Mutations at a nanobody interface with the molybdopterin synthase sulfur carrier subunit

A leucine at the end of a helix, beside an exposed β-strand, marked the centre of the site studied on the molybdopterin synthase sulfur carrier subunit from Pseudomonadota. All structures and binding effects described here were computed, and experiments might show otherwise.

Target sequence: MAKVVFTSGFARRYTGGVREFEVEAKNLRGVLKAMDALFPGLGAHLEEETTVAINGEYHETGYFQPVPPGAEVFFIPRIEGG

Starting nanobody: QVQLQESGGGLVQAGGSLRLSCAASGRTDSIKGMGWFRQAPGKEREFVAAITLDVAVKYDADSVKGRFAISRDNAKNTVYLQMNSLKPEDTAVYYCAAGDSVAGLNLADGYDYWGQGTQVTVSS

Folding the sequences together gives this model.
Amino acid sequence: MAKVVFTSGFARRYTGGVREFEVEAKNLRGVLKAMDALFPGLGAHLEEETTVAINGEYHETGYFQPVPPGAEVFFIPRIEGG
Amino acid sequence: QVQLQESGGGLVQAGGSLRLSCAASGRTDSIKGMGWFRQAPGKEREFVAAITLDVAVKYDADSVKGRFAISRDNAKNTVYLQMNSLKPEDTAVYYCAAGDSVAGLNLADGYDYWGQGTQVTVSS
Repeated sequence: MAKVVFTSGFARRYTGGVREFEVEAKNLRGVLKAMDALFPGLGAHLEEETTVAINGEYHETGYFQPVPPGAEVFFIPRIEGG
Repeated sequence: QVQLQESGGGLVQAGGSLRLSCAASGRTDSIKGMGWFRQAPGKEREFVAAITLDVAVKYDADSVKGRFAISRDNAKNTVYLQMNSLKPEDTAVYYCAAGDSVAGLNLADGYDYWGQGTQVTVSS
């Protein structure tokens, strides 16, 4: 199980205020698919609006980045101008 | 038709633990997710925790994070709520719910079937 985390603002916008989820997935694509099933459309918002930190290392959202068991997967909204 | 039966409620002192169970029976082939809600006297029903039955996703409310854990058995028709480090403010009727979709399981409207509830009372 990986711990999937969102910022408060993103959660308020898309997940009804729930910030943390435990998800069984082997890679980032599996995480996106699980979140999209829970909240239809969220997968696209994650790909388009966020960057991701997996155990503190930043990656492009939506690729086959491995998600080790027990990893923290933190989706962070991309800032303007960045 | 789906029936949900909660069990495991009762009286416990603060700091104690309880484990709630919810068994689903009937036509359970369409159930995709299950969850727990609670309602204290004079308050609105609030989300506690949810779990999907086919792909392992689970999540819980901030007010119980680190203290409560939702789980399911291998048959996926029974879910549990392990409640640790109980506080008087956890006193409520706890309801099990089940839904035909995994969407919106943190909202009561995301569920199609409800149990009758089990009382949990936490004394100081």

Residues were numbered sequentially along each chain, not by an antibody scheme. The central leucine, target Leu38, met nanobody Val57 and Tyr59 from CDR2, and Val102 and Gly104 from CDR3. Nanobody Ala56 and Lys58 paired through their backbones with Glu24 and Glu22 of the target strand. Each round mutated the best design so far, called the parent.

In round 1, Val55 to Pro in CDR2 gave a large predicted gain. Valine had only brushed target Glu24, and proline lay just as lightly against Glu24 and Ala34. Nearby, nanobody Ala56 added a hydrogen bond to Glu24 and Val57 reached target Phe21, although Lys58 and Asn106 gave up some contacts. Proline restricts the backbone and may have held the loop in a shape suited to the strand. This variant became the parent.

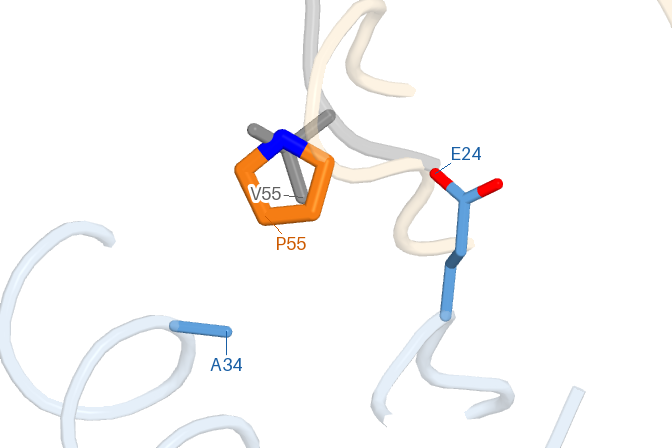
Val55 to Pro beside target Glu24 and Ala34, with the old side chain gray, the new one orange and target residues blue. Only one of the repeated predictions is pictured each time, with dashes for its possible hydrogen bonds; some don't hold up in repeat predictions, and the text doesn't count them.

In round 2, Ala103 to Met in CDR3 caused a large predicted loss. Methionine rested on target Pro40 as alanine had, but the backbone hydrogen bond from nanobody Gly104 to target Leu38 disappeared. The longer side chain may have displaced the loop.

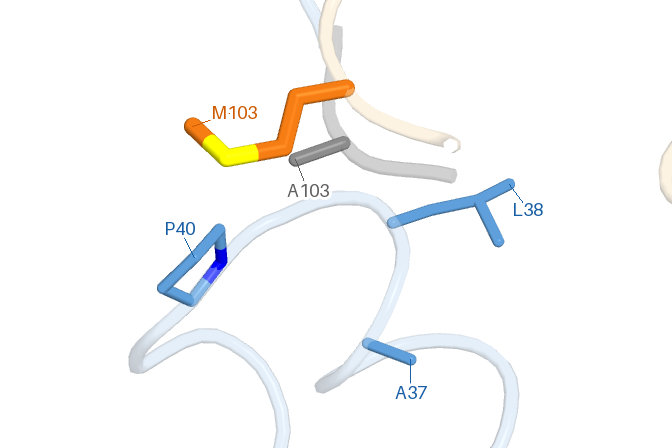
Ala103 to Met with target Ala37, Leu38 and Pro40.

Round 3 combined Lys58 to Tyr with Ala103 to Phe and was predicted to impair binding severely. The parent residues had bonded to the target's Glu22 backbone and contacted Pro40, respectively. The variant could not be placed reliably, and this round alone could not separate the two mutations.

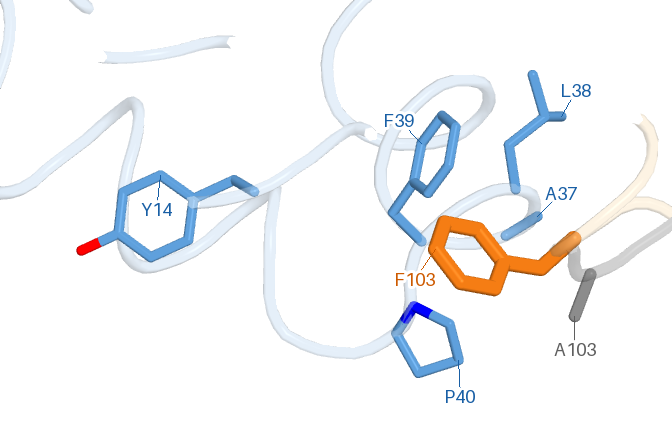
Ala103 to Phe, overlaid on the parent pose, near target Tyr14, Leu38, Phe39 and Pro40.

Round 4 paired Ala56 to Thr with Tyr59 to Ala, for a large predicted loss. Ala56 had lain against target Met1 and Glu24, while Tyr59 had covered Val18, Phe21 and Leu38. No dependable complex emerged. Removing the ring from that hydrophobic patch was a plausible cause, though threonine may have contributed.

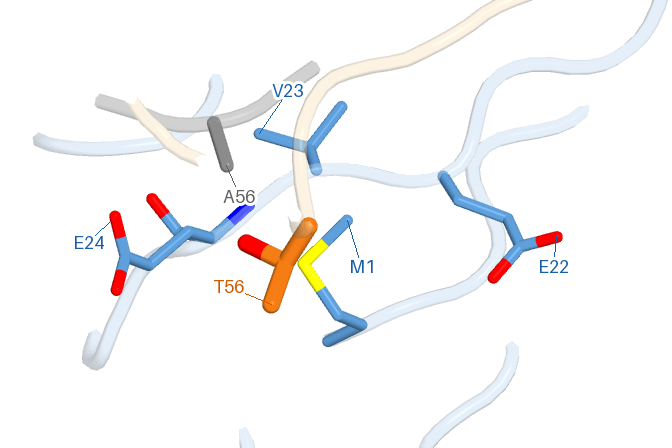
Ala56 to Thr, overlaid on the parent pose, near target Met1, Glu22, Val23 and Glu24.

Lys58 to Glu, in round 5, was predicted to impair binding greatly. Lysine had made a backbone hydrogen bond to target Glu22, whereas the variant had no trustworthy placement. Repulsion between neighbouring carboxylates offered one explanation.

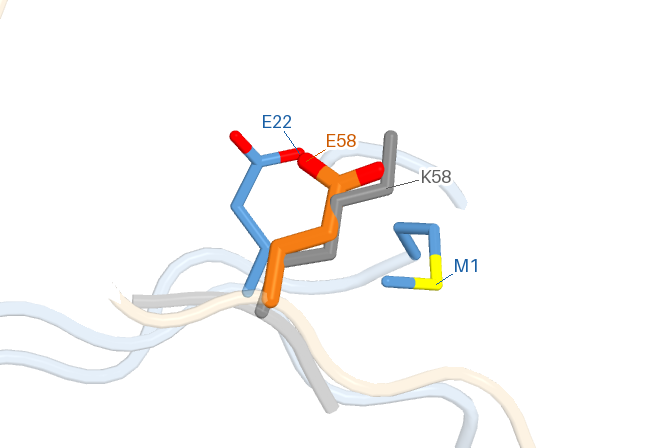
Lys58 to Glu on the parent pose, with target Met1 and Glu22.

In round 6, Lys58 to Val also produced a large predicted loss, with no reliable binding geometry. Valine generally suits strands and could in principle have kept the backbone bond to target Glu22, which suggested that the lysine side chain itself mattered.

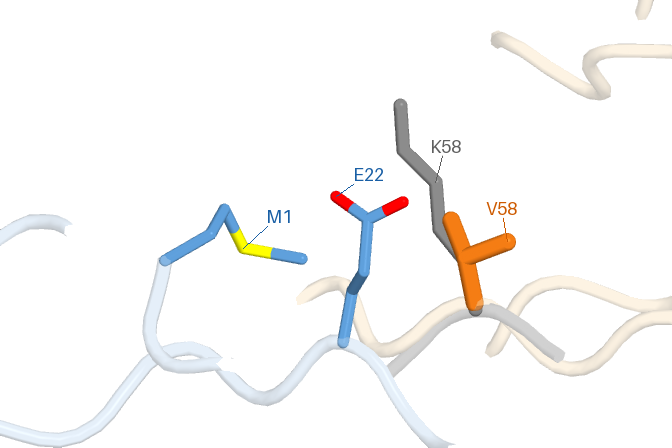
Lys58 to Val on the parent pose, with target Met1 and Glu22.

Round 7 tested Lys58 to Tyr alone, and the predicted loss was again large. The pairing with target Glu22 could no longer be modelled with confidence. This mutation was thus sufficient for a loss like that of round 3, leaving the effect of Phe103 unknown.

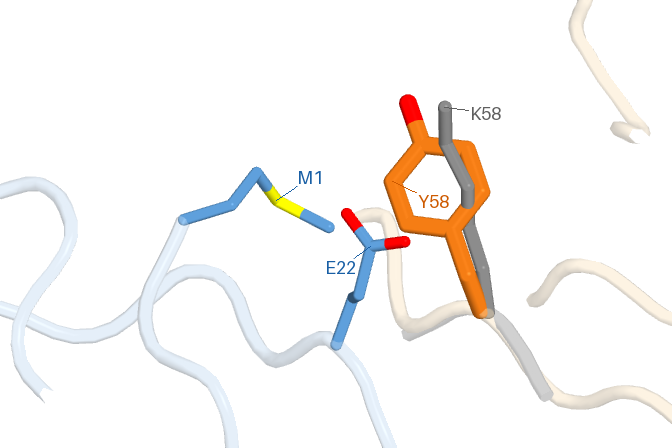
Lys58 to Tyr on the parent pose, with target Met1 and Glu22.

In round 8, Ala103 to Gly was predicted to impair binding sharply. Glycine left target Pro40 and only grazed Leu38, which lost both its packing with nanobody Val57 and its hydrogen bond to Gly104. Together with the methionine result, this suggested that alanine was big enough to steady the loop and small enough to fit.

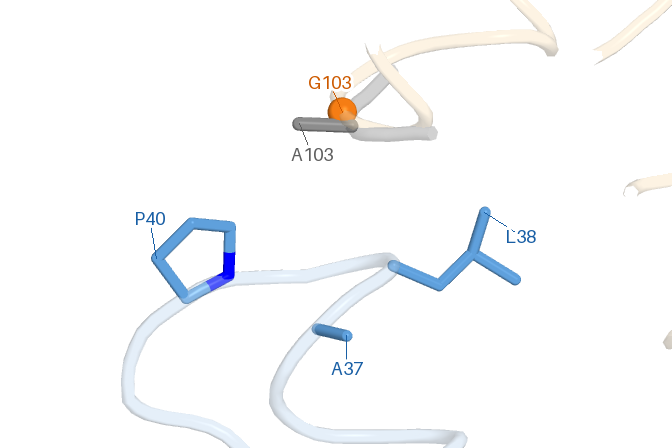
Ala103 to Gly with target Ala37, Leu38 and Pro40.

Asn106 to Phe in CDR3, in round 9, left predicted binding essentially unchanged. Asparagine had skimmed target Thr15, Gly16 and Phe39, and the new ring settled against Phe39. Nanobody Pro55 gained packing on target Ala34, but Val57 lost Leu38, so the changes may have cancelled. The parent was retained.

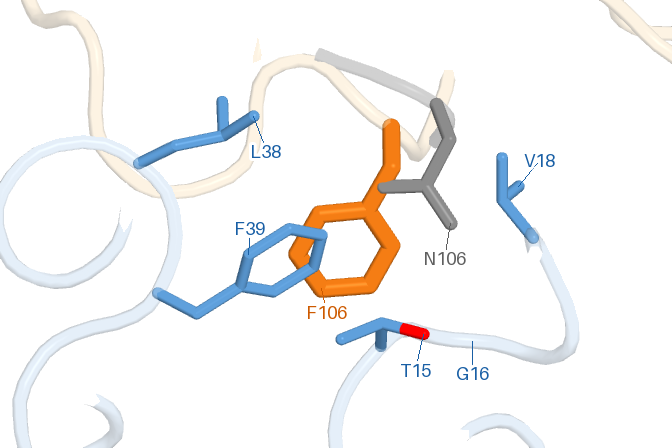
Asn106 to Phe among target Thr15, Gly16, Val18, Leu38 and Phe39.

In round 10, Val102 to Leu made no appreciable predicted difference. Both side chains contacted target Ala37 and Leu38, suggesting room for either aliphatic residue. Nanobody Pro55 and Lys58 gained packing while Ala56 lost contacts, and the mutation was not kept.

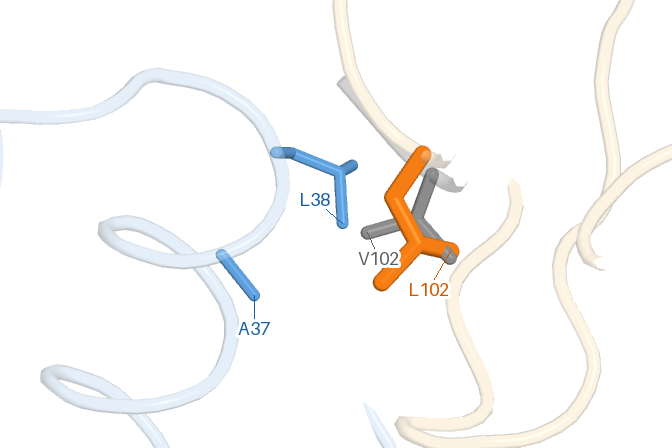
Val102 to Leu beside target Ala37 and Leu38.

Round 11, Lys58 to Ser, brought a large predicted loss. The backbone pairing with target Glu22 gave way to an uncertain placement. Acidic, branched, aromatic and small polar replacements had now fared alike, pointing to a need for length, positive charge or both beside this acidic strand.

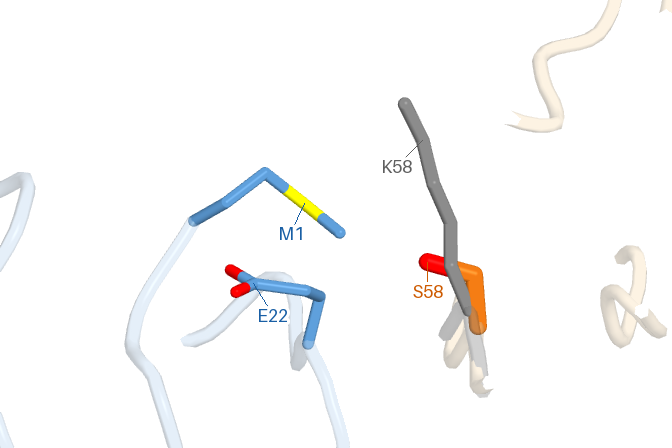
Lys58 to Ser with target Met1 and Glu22.

In round 12, Asp54 to Gly and Tyr59 to Asn, both in CDR2, were together predicted to impair binding strongly. Asp54 had sat near the like charge of target Glu24, and Tyr59 on the hydrophobic patch. The variant yielded no credible complex. Any relief of repulsion was perhaps outweighed by losing the ring or loosening the loop.

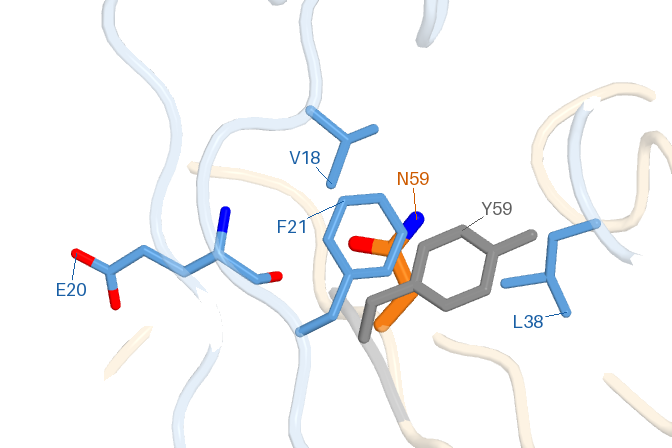
Tyr59 to Asn on the parent pose, with target Val18, Glu20, Phe21 and Leu38.

Tyr59 to Gly alone, in round 13, gave a large predicted loss. Without the side chain that had covered target Val18, Phe21 and Leu38, the nanobody had no well-defined position. This supported a central role for the ring, although glycine's flexibility may also have counted.

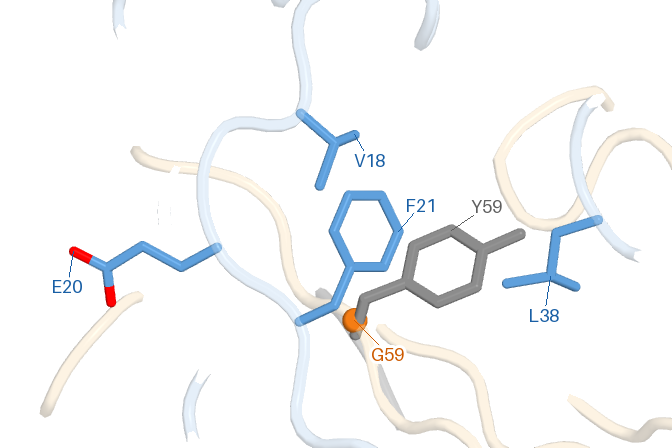
Tyr59 to Gly with target Val18, Glu20, Phe21 and Leu38.

In round 14, Ala56 to Ile was predicted to improve binding. Isoleucine kept the packing on target Met1 and Glu24 and the backbone pairing with Glu24. Nanobody Pro55 settled onto target Ala34, and Asp54 no longer lay close to Glu24. Both shifts had also appeared in the neutral rounds, so fuller packing by isoleucine seemed the likelier cause. This variant became the parent.

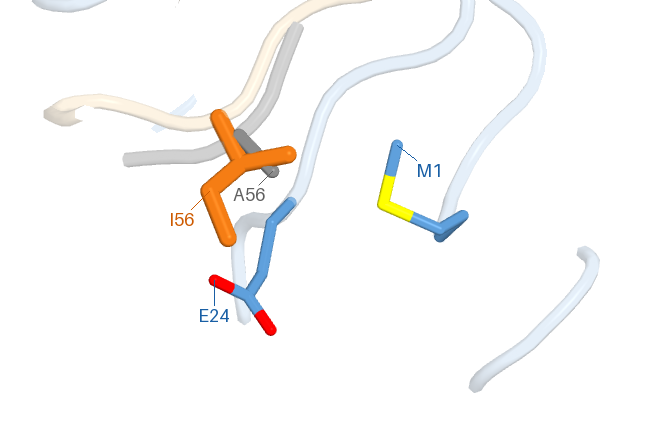
Ala56 to Ile beside target Met1 and Glu24.

Round 15 joined Thr52 to Val in CDR2 with Ala103 to Trp, and a large predicted loss followed. Tryptophan lay on target Pro40, which alanine touched only lightly in this parent. However, Val52 held target Leu38 more loosely than threonine had, and nanobody Val57 lost its packing there. Excess bulk at position 103 would agree with round 2, but neither mutation was isolated.

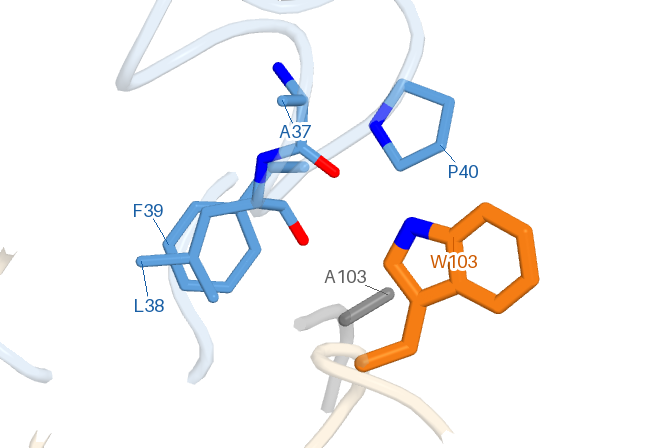
Ala103 to Trp with target Ala37, Leu38, Phe39 and Pro40.

In round 16, Val57 to Ile with Tyr59 to Pro was predicted to impair binding severely. Val57 had fitted against target Phe21, Val23 and Leu38, next to Tyr59, and the variant could not be positioned reliably. Proline removed the ring and may have distorted the strand, which could explain the loss whatever isoleucine contributed.

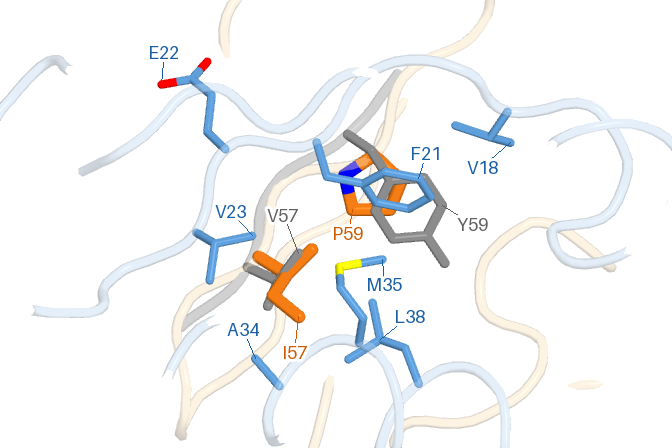
Val57 to Ile and Tyr59 to Pro on the parent pose, near target Val18, Phe21, Val23 and Leu38.

Asn106 to Lys, in round 17, caused a large predicted loss and left the complex uncertain. Asparagine had made only glancing contacts with target Thr15, Gly16, Val18 and Phe39, which did not explain so strong an effect. Since phenylalanine had been tolerated, a charge may have been unwelcome near this partly nonpolar surface.

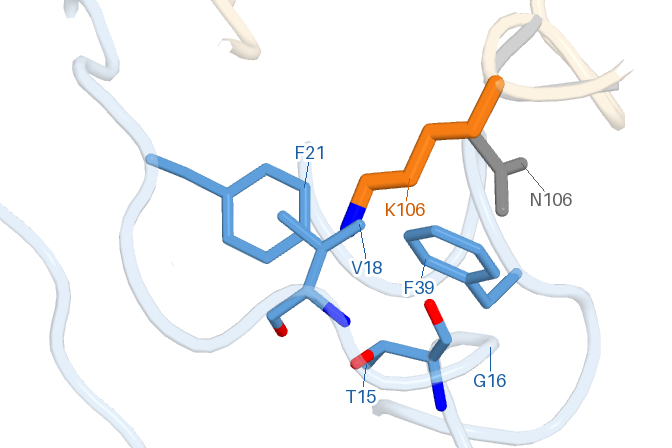
Asn106 to Lys on the parent pose, near target Thr15, Gly16, Val18 and Phe39.

In round 18, Lys58 to Arg with Gly104 to His gave a predicted gain. Arginine kept the backbone bond to target Glu22 and traded packing on Met1 for packing and a salt bridge with Glu22. Where glycine had only grazed target Leu38 in this parent, histidine made a backbone hydrogen bond to it and lay against Phe39 and Pro40. Either mutation or both could have been responsible, and they were carried forward together.

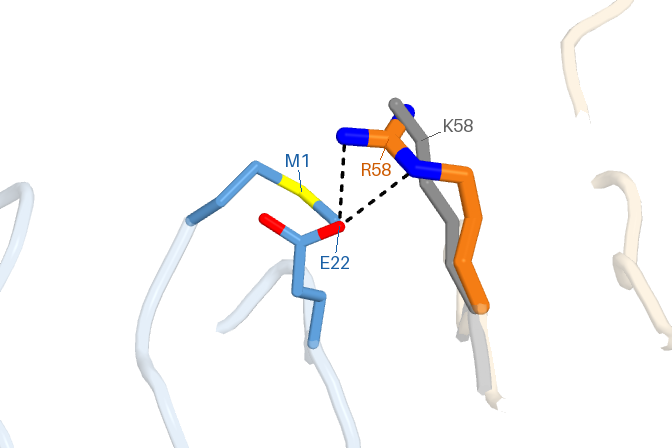
Lys58 to Arg beside target Met1 and Glu22.

The best design overall carried Pro55, Ile56, Arg58 and His104, with a confidently modelled interface and a large predicted gain over the start.

Final nanobody: QVQLQESGGGLVQAGGSLRLSCAASGRTDSIKGMGWFRQAPGKEREFVAAITLDPIVRYDADSVKGRFAISRDNAKNTVYLQMNSLKPEDTAVYYCAAGDSVAHLNLADGYDYWGQGTQVTVSS

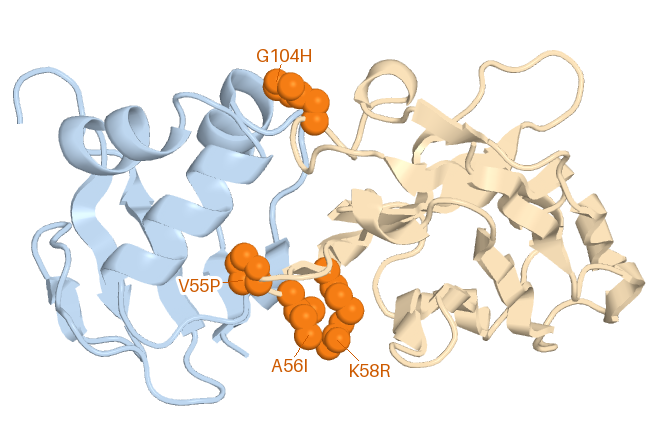
The final complex, with the target pale blue, the nanobody pale orange and side chains that differ from the start as orange spheres.

For this target, the predictions favored a CDR2 that paired its backbone with target Glu22 and Glu24, with proline at binder position 55, isoleucine at 56 and a long, positively charged side chain at 58. Nanobody Val57 and the aromatic Tyr59 covered the hydrophobic patch of target Val18, Phe21, Val23 and Leu38. In CDR3, the predictions favored valine or leucine at 102 against the helix and alanine at 103 beside target Pro40. Histidine at 104, tested only alongside Arg58, extended the interface over target Phe39. The changes to avoid, by these predictions, were removing the charge at 58, removing the ring at 59, enlarging or deleting the side chain at 103, and placing lysine at 106.